A helical minibinder against a cold-shock domain

The surface covered by the binder was an open face of beta sheet, where exposed phenylalanines lay within a rim of polar and charged residues. It belonged to a protein of the cold-shock DNA-binding family, whose members use this face to hold single-stranded nucleic acids.

Target sequence: MPTGTVKFFNDDKGFGFITPENGGTDVFVHVSALQRGGSLREGDKVSYELGQDRKTGKSKAENVSVL

Starting 93-residue minibinder: SSSSSEAEAELAERATKLLEKAKGMSEKEKKEMEELIKKLGLPPKSASFAGLVQLPKEKLEEVIKEAEKRGMKELADFARKVRDTMEAAEKIG

All structures and binding outcomes here were computed, and none was measured.

Binder helix 1 initially ran across the target's Phe15, Phe17 and Phe28. Helix 3 covered target Phe8 and Asn10, and helix 5 met target Lys13, Phe15 and His30. Every substitution was in the binder, and each variant was built on, and compared with, the running best.

The first variant, alanine 12 to isoleucine with alanine 50 to glycine, came out ahead in the prediction. In helix 1, Ala12 had reached only target Phe28, whereas the branched isoleucine also met target Asp53 and Lys58, plausibly burying more surface. Gly50 in helix 3 gave up most contact with target Phe8, and binder Glu6 lost its salt bridge to target Lys55. Both substitutions were kept, their separate contributions unknown.

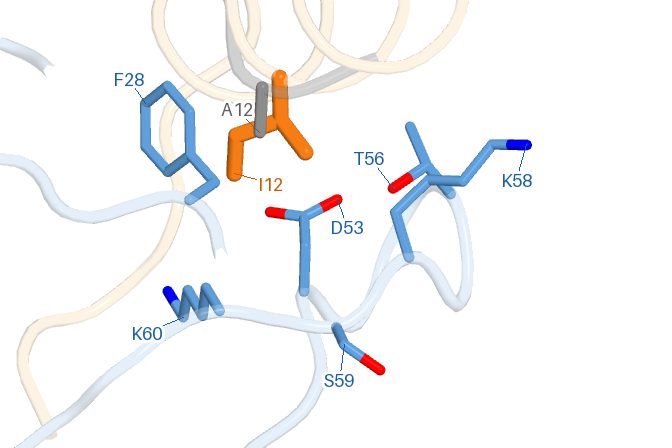
Alanine 12 (gray) to isoleucine (orange), with target residues including Phe28, Asp53 and Lys58 in blue. These views use one predicted model apiece and draw its polar contacts as dashes; the description keeps to bonds found in a majority of the models.

Leucine 19 to asparagine with glutamine 54 to methionine was superior by the score. Leu19 had laid a hydrocarbon against the target's charged Lys7 and Asp26. Asparagine hydrogen-bonded to both while still touching target Phe17, probably a better match for this polar edge. Met54 in helix 3 traded hydrogen bonds for packing against target Phe9 and Asn10, and the binder's Glu6 salt bridge returned. This became the running best.

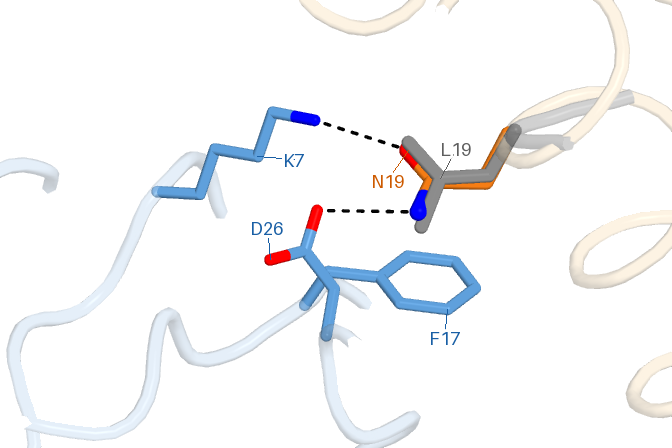
Leucine 19 to asparagine, beside target Lys7, Phe17 and Asp26.

Asparagine 19 to histidine with methionine 86 to phenylalanine came out behind in the prediction. Histidine kept the hydrogen bond to target Asp26 but not that to Lys7. In helix 5, the rigid Phe86 lost methionine's contact with target Phe15, as did neighbouring binder Ala89. Either site could have been responsible.

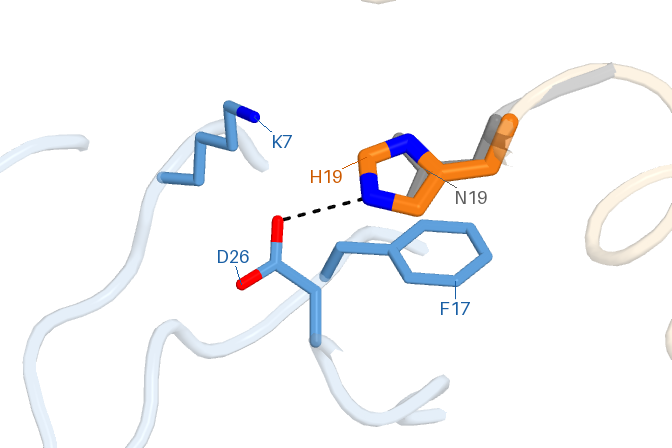
Asparagine 19 to histidine, beside target Lys7, Phe17 and Asp26.

The score was inferior for asparagine 19 to leucine with glycine 50 to proline. Leucine gave up both hydrogen bonds at the polar edge. Proline rested against target Phe8, but binder Phe49 lost target Phe17, suggesting that the constrained ring disturbed the seating of helix 3.

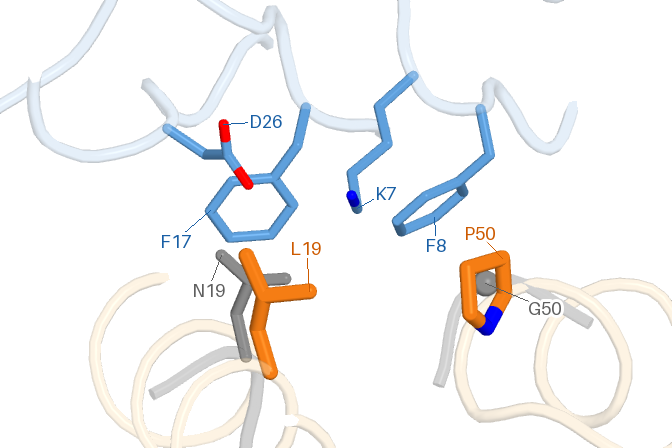
Asparagine 19 to leucine and glycine 50 to proline, with target Lys7, Phe8, Phe17 and Asp26.

With isoleucine 12 to histidine and glutamate 90 to tryptophan, the design fell behind in the prediction. His12 kept isoleucine's partners and added a hydrogen bond to the backbone of target Ser59. Trp90 still touched target Lys13 but could not pair with its charge, and binder Glu6 and Glu8 also lost their salt bridges. Those losses may have outweighed the new contacts.

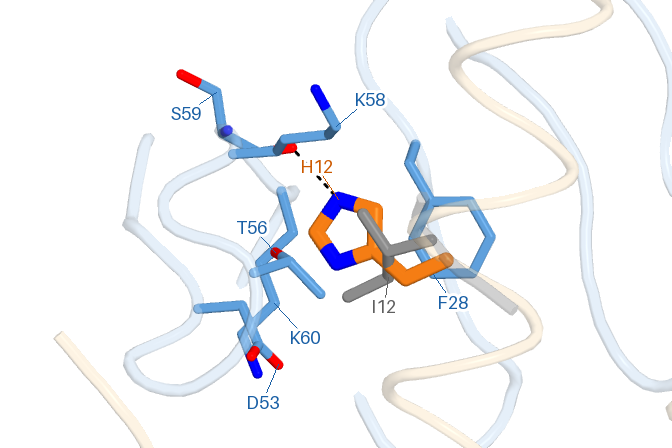
Isoleucine 12 to histidine, among target Phe28, Asp53, Lys58, Ser59 and Lys60.

Asparagine 19 to leucine, now with phenylalanine 49 to leucine, was inferior by the score. The hydrogen bonds to target Lys7 and Asp26 disappeared again. Phe49 had spanned target Phe8 and Phe17, but the smaller leucine reached only Phe8, and binder Val53 lost target Phe15. Both polar pairing and aromatic coverage appeared to suffer.

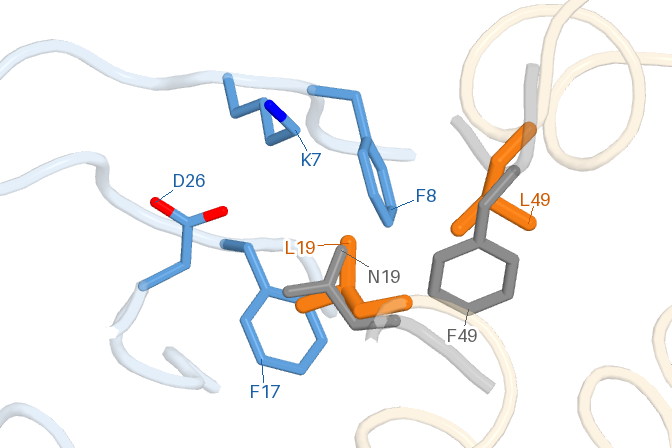
Asparagine 19 and phenylalanine 49 each to leucine, with target Lys7, Phe8, Phe17 and Asp26.

Glutamate 6 to glutamine with alanine 89 to methionine came out far behind in the prediction. The neutral Gln6 lost the salt bridge to target Lys55. Met89 extended onto target Phe15 and Phe28, while binder Leu11 lost those same rings, as though the longer side chain had crowded it out.

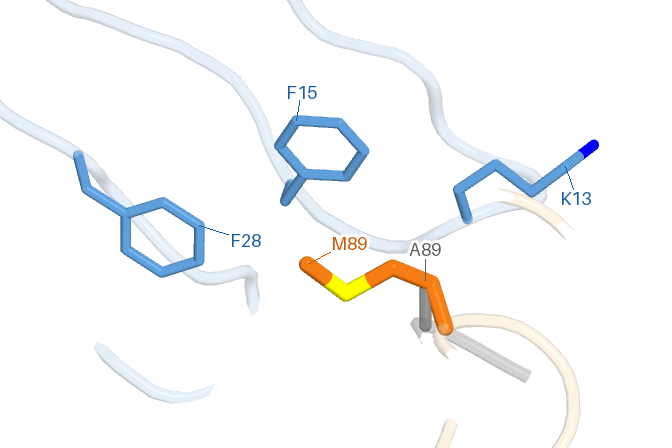
Alanine 89 to methionine, with target Lys13, Phe15 and Phe28.

Glutamate 20 to leucine with isoleucine 92 to alanine left the score about level and was not kept. Position 20 had been outside the interface, and leucine only grazed target Thr25. Ala92 surrendered most of the contact with target His30, which therefore seemed to contribute little.

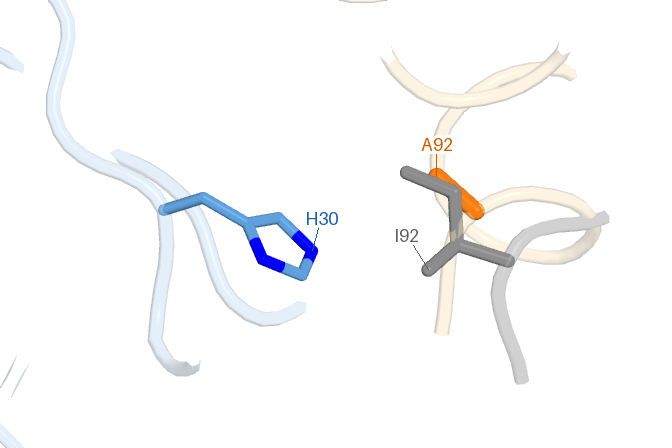
Isoleucine 92 to alanine, beside target His30.

The prediction put serine 5 to glutamate with lysine 17 to asparagine ahead. Both helix 1 positions were peripheral: Ser5 had brushed target Asp53 and Lys55, Glu5 brushed target Arg54 and Lys55, and Asn17 came just within reach of target Lys58. These contacts did not explain the gain, although a more negative helix might suit that basic patch. Both substitutions entered the running best.

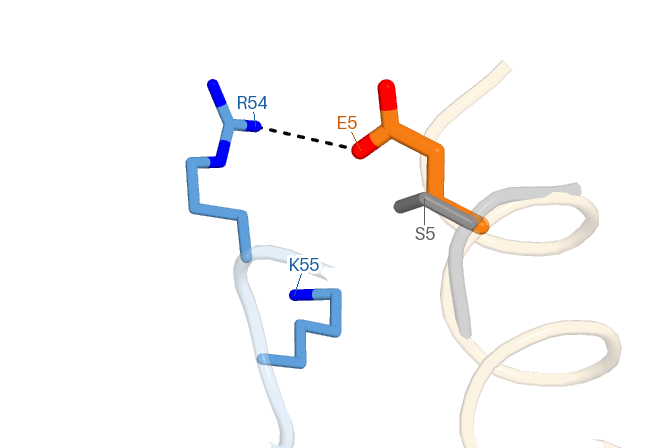
Serine 5 to glutamate, near target Arg54 and Lys55.

Glutamate 29 to threonine with glutamate 90 to aspartate roughly tied in the prediction, leaving the running best unchanged. Position 29 in helix 2 made no lasting target contact either way. Asp90 preserved the salt bridge to target Lys13, suggesting that charge mattered more there than length.

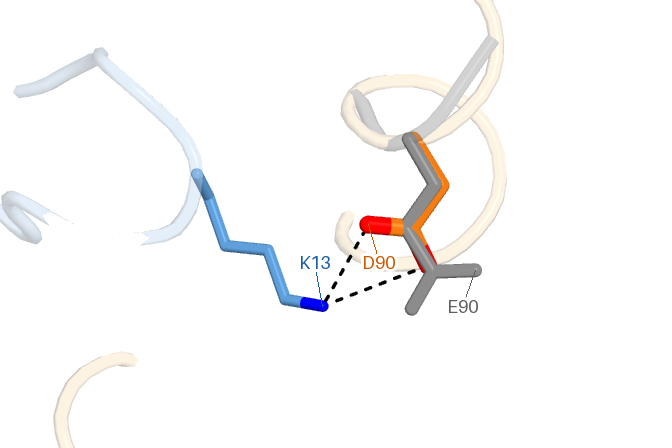
Glutamate 90 to aspartate, beside target Lys13.

The score hardly moved for phenylalanine 49 to tyrosine with methionine 72 to lysine, and neither was kept. Tyrosine held target Phe8 but lost Phe17, while binder Thr85 gained target Phe15, perhaps in compensation. Loop position 72 remained outside the interface.

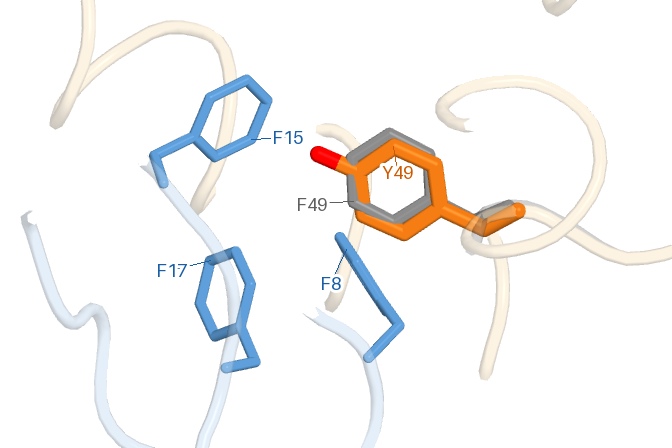
Phenylalanine 49 to tyrosine, with target Phe8, Phe15 and Phe17.

Lysine 23 to glutamate with methionine 25 to phenylalanine came out about even in the prediction and was set aside. Reversing the charge in helix 1 exchanged a salt bridge with target Asp26 for one with target Lys7, apparently a fair trade despite the nearby like charge of Asp26. Loop position 25 engaged nothing on the target.

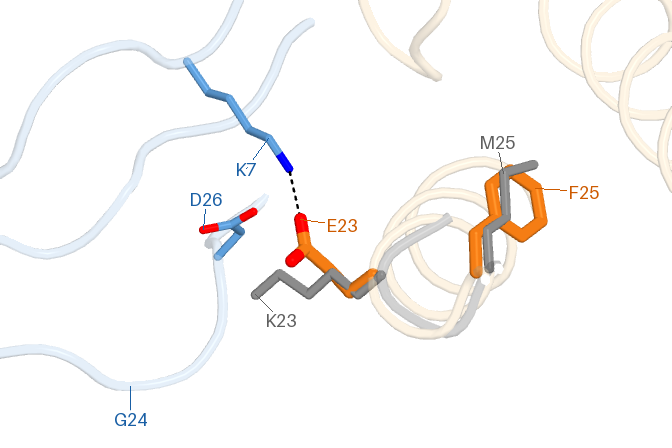
Lysine 23 to glutamate and methionine 25 to phenylalanine, with target Lys7, Gly24 and Asp26.

Leucine 11 to arginine with valine 53 to serine was far inferior by the score. Leu11 had covered target Phe15 and Phe28, and Val53 target Phe8, Asn10 and Phe15. The variant could not be placed reliably, so its contacts were unknown. Presumably a charge and a small hydroxyl were poor replacements for hydrocarbon over the rings.

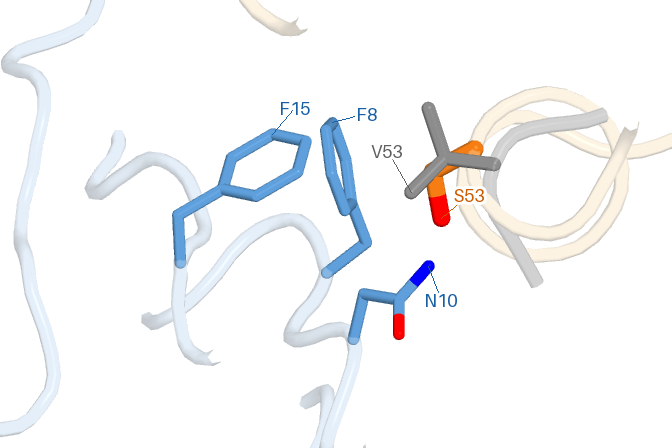
Valine 53 to serine, with target Phe8, Asn10 and Phe15.

Pairing lysine 23 to glutamate with glutamate 29 to threonine made no real difference to the score, and the running best stood. Glu23 again switched from target Asp26 to Lys7, with Thr29 away from the interface. This edge seemed to accept either charge.

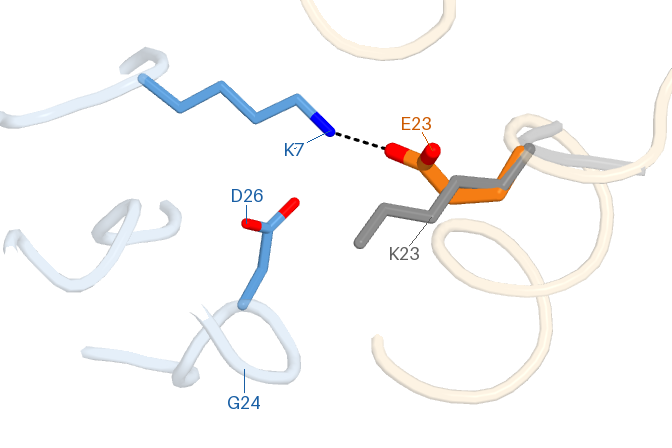
Lysine 23 to glutamate, near target Lys7, Gly24 and Asp26.

Glutamate 8 to leucine with alanine 15 to leucine landed far behind in the prediction. Leu8 touched target His30 in place of the salt bridge to target Lys60. Leu15 met the same three phenylalanines as alanine had, but binder Leu11 lost target Phe15 and Phe28. The extra bulk may have propped helix 1 off the sheet.

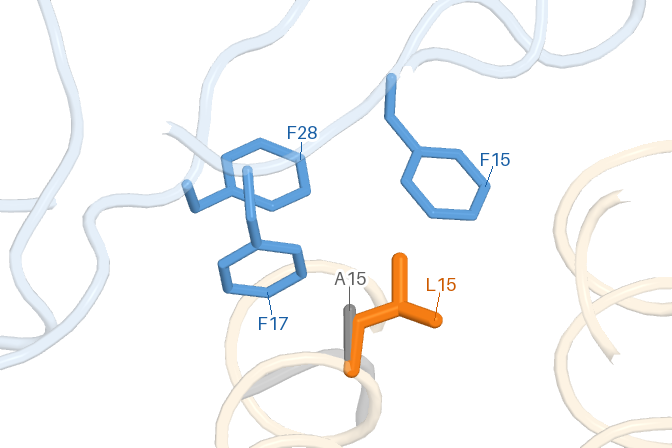
Alanine 15 to leucine, over target Phe15, Phe17 and Phe28.

By the score, lysine 23 to valine with glycine 50 to tyrosine was far inferior. Valine lost the salt bridge to target Asp26. Tyr50 lay against target Phe8, but binder Phe49 lost target Phe17, and binder Val53 lost its packing against target Asn10 and Phe15. As with proline, filling this position seemed to unseat its neighbours.

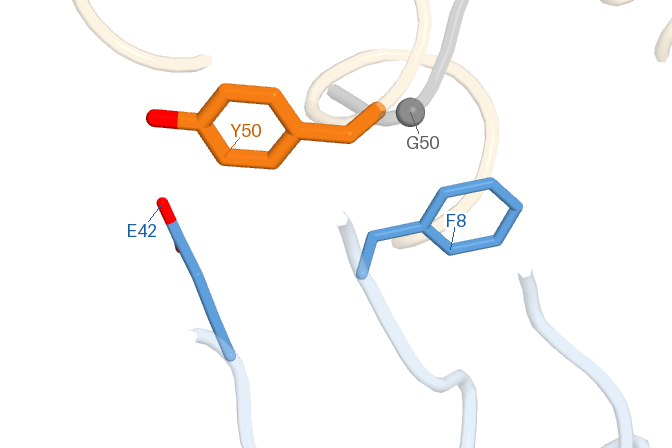
Glycine 50 to tyrosine, with target Phe8 and Glu42.

Alanine 9 to asparagine with leucine 11 to tyrosine came out far behind in the prediction. Asn9 only skimmed target Lys55, where alanine had sat closely. Tyr11 retained target Phe15 and Phe28, yet binder Glu8 lost its salt bridge and binder Ile12 lost target Asp53. The larger side chains may have shifted helix 1.

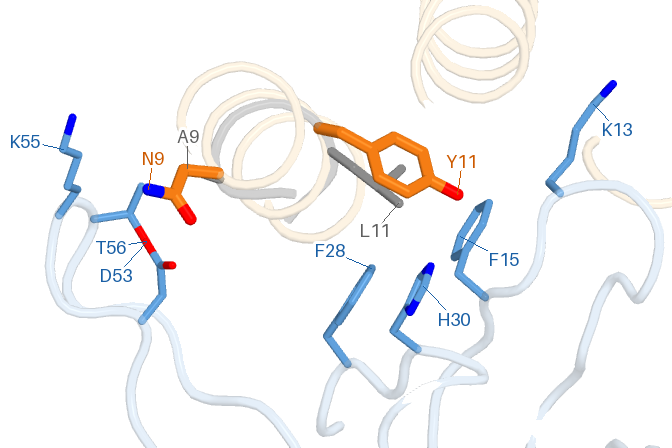
Leucine 11 to tyrosine and alanine 9 to asparagine, with target Phe15, Phe28, Asp53 and Lys55.

Methionine 86 to tyrosine with alanine 89 to methionine proved far inferior by the score. Both original residues had touched target Phe15, whereas their replacements met only target Lys13, which lost its salt bridge with binder Glu90. Helix 5 apparently could not fit this much bulk against the ring.

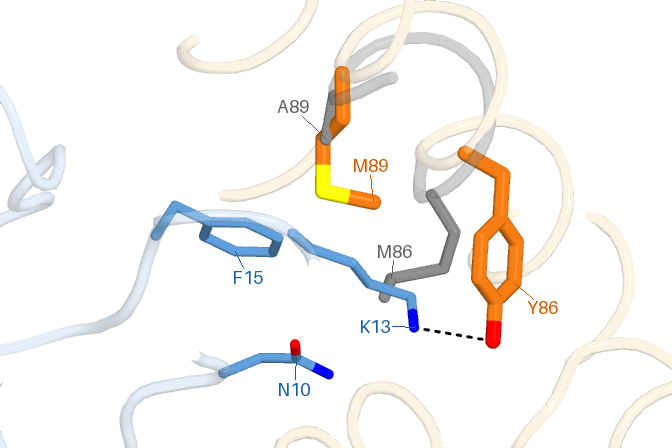
Methionine 86 to tyrosine and alanine 89 to methionine, with target Asn10, Lys13 and Phe15.

The overall best design was the ninth variant, carrying Glu5, Ile12, Asn17, Asn19, Gly50 and Met54. It came out far ahead of the start in the prediction, with a confidently modelled interface.

Final sequence: SSSSEEAEAELIERATNLNEKAKGMSEKEKKEMEELIKKLGLPPKSASFGGLVMLPKEKLEEVIKEAEKRGMKELADFARKVRDTMEAAEKIG

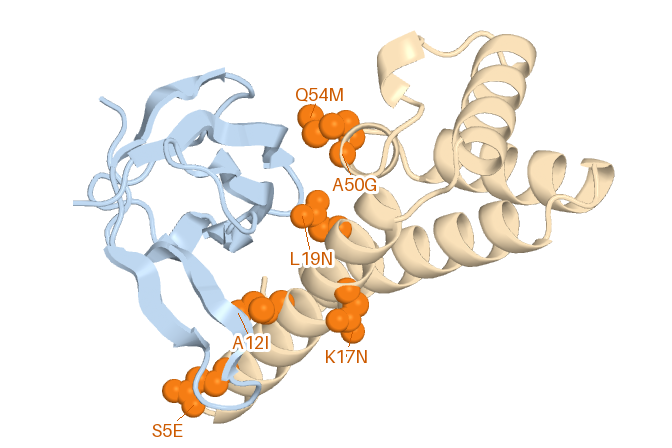
The final complex, with the target pale blue, the binder pale orange and side chains that differ from the start as orange spheres.

The predictions favored a close hydrophobic cover over the target's phenylalanines, although paired substitutions left each position's role an inference. On the binder, that meant aliphatic Leu11, Ile12 and Val53, an aromatic ring at 49, and flexible Met54 and Met86, with small residues at 15, 50 and 89 letting the helices lie close. At the rim they favored binder Asn19 hydrogen-bonding to target Lys7 and Asp26, and acids at binder positions 8 and 90 facing target Lys60 and Lys13. Binder position 23 accepted either charge, and 92 tolerated trimming. The changes to avoid, by these predictions, were polar side chains at 11 and 53, loss of the rim's polar pairings, and bulk at the small positions, which repeatedly came with lost contacts nearby.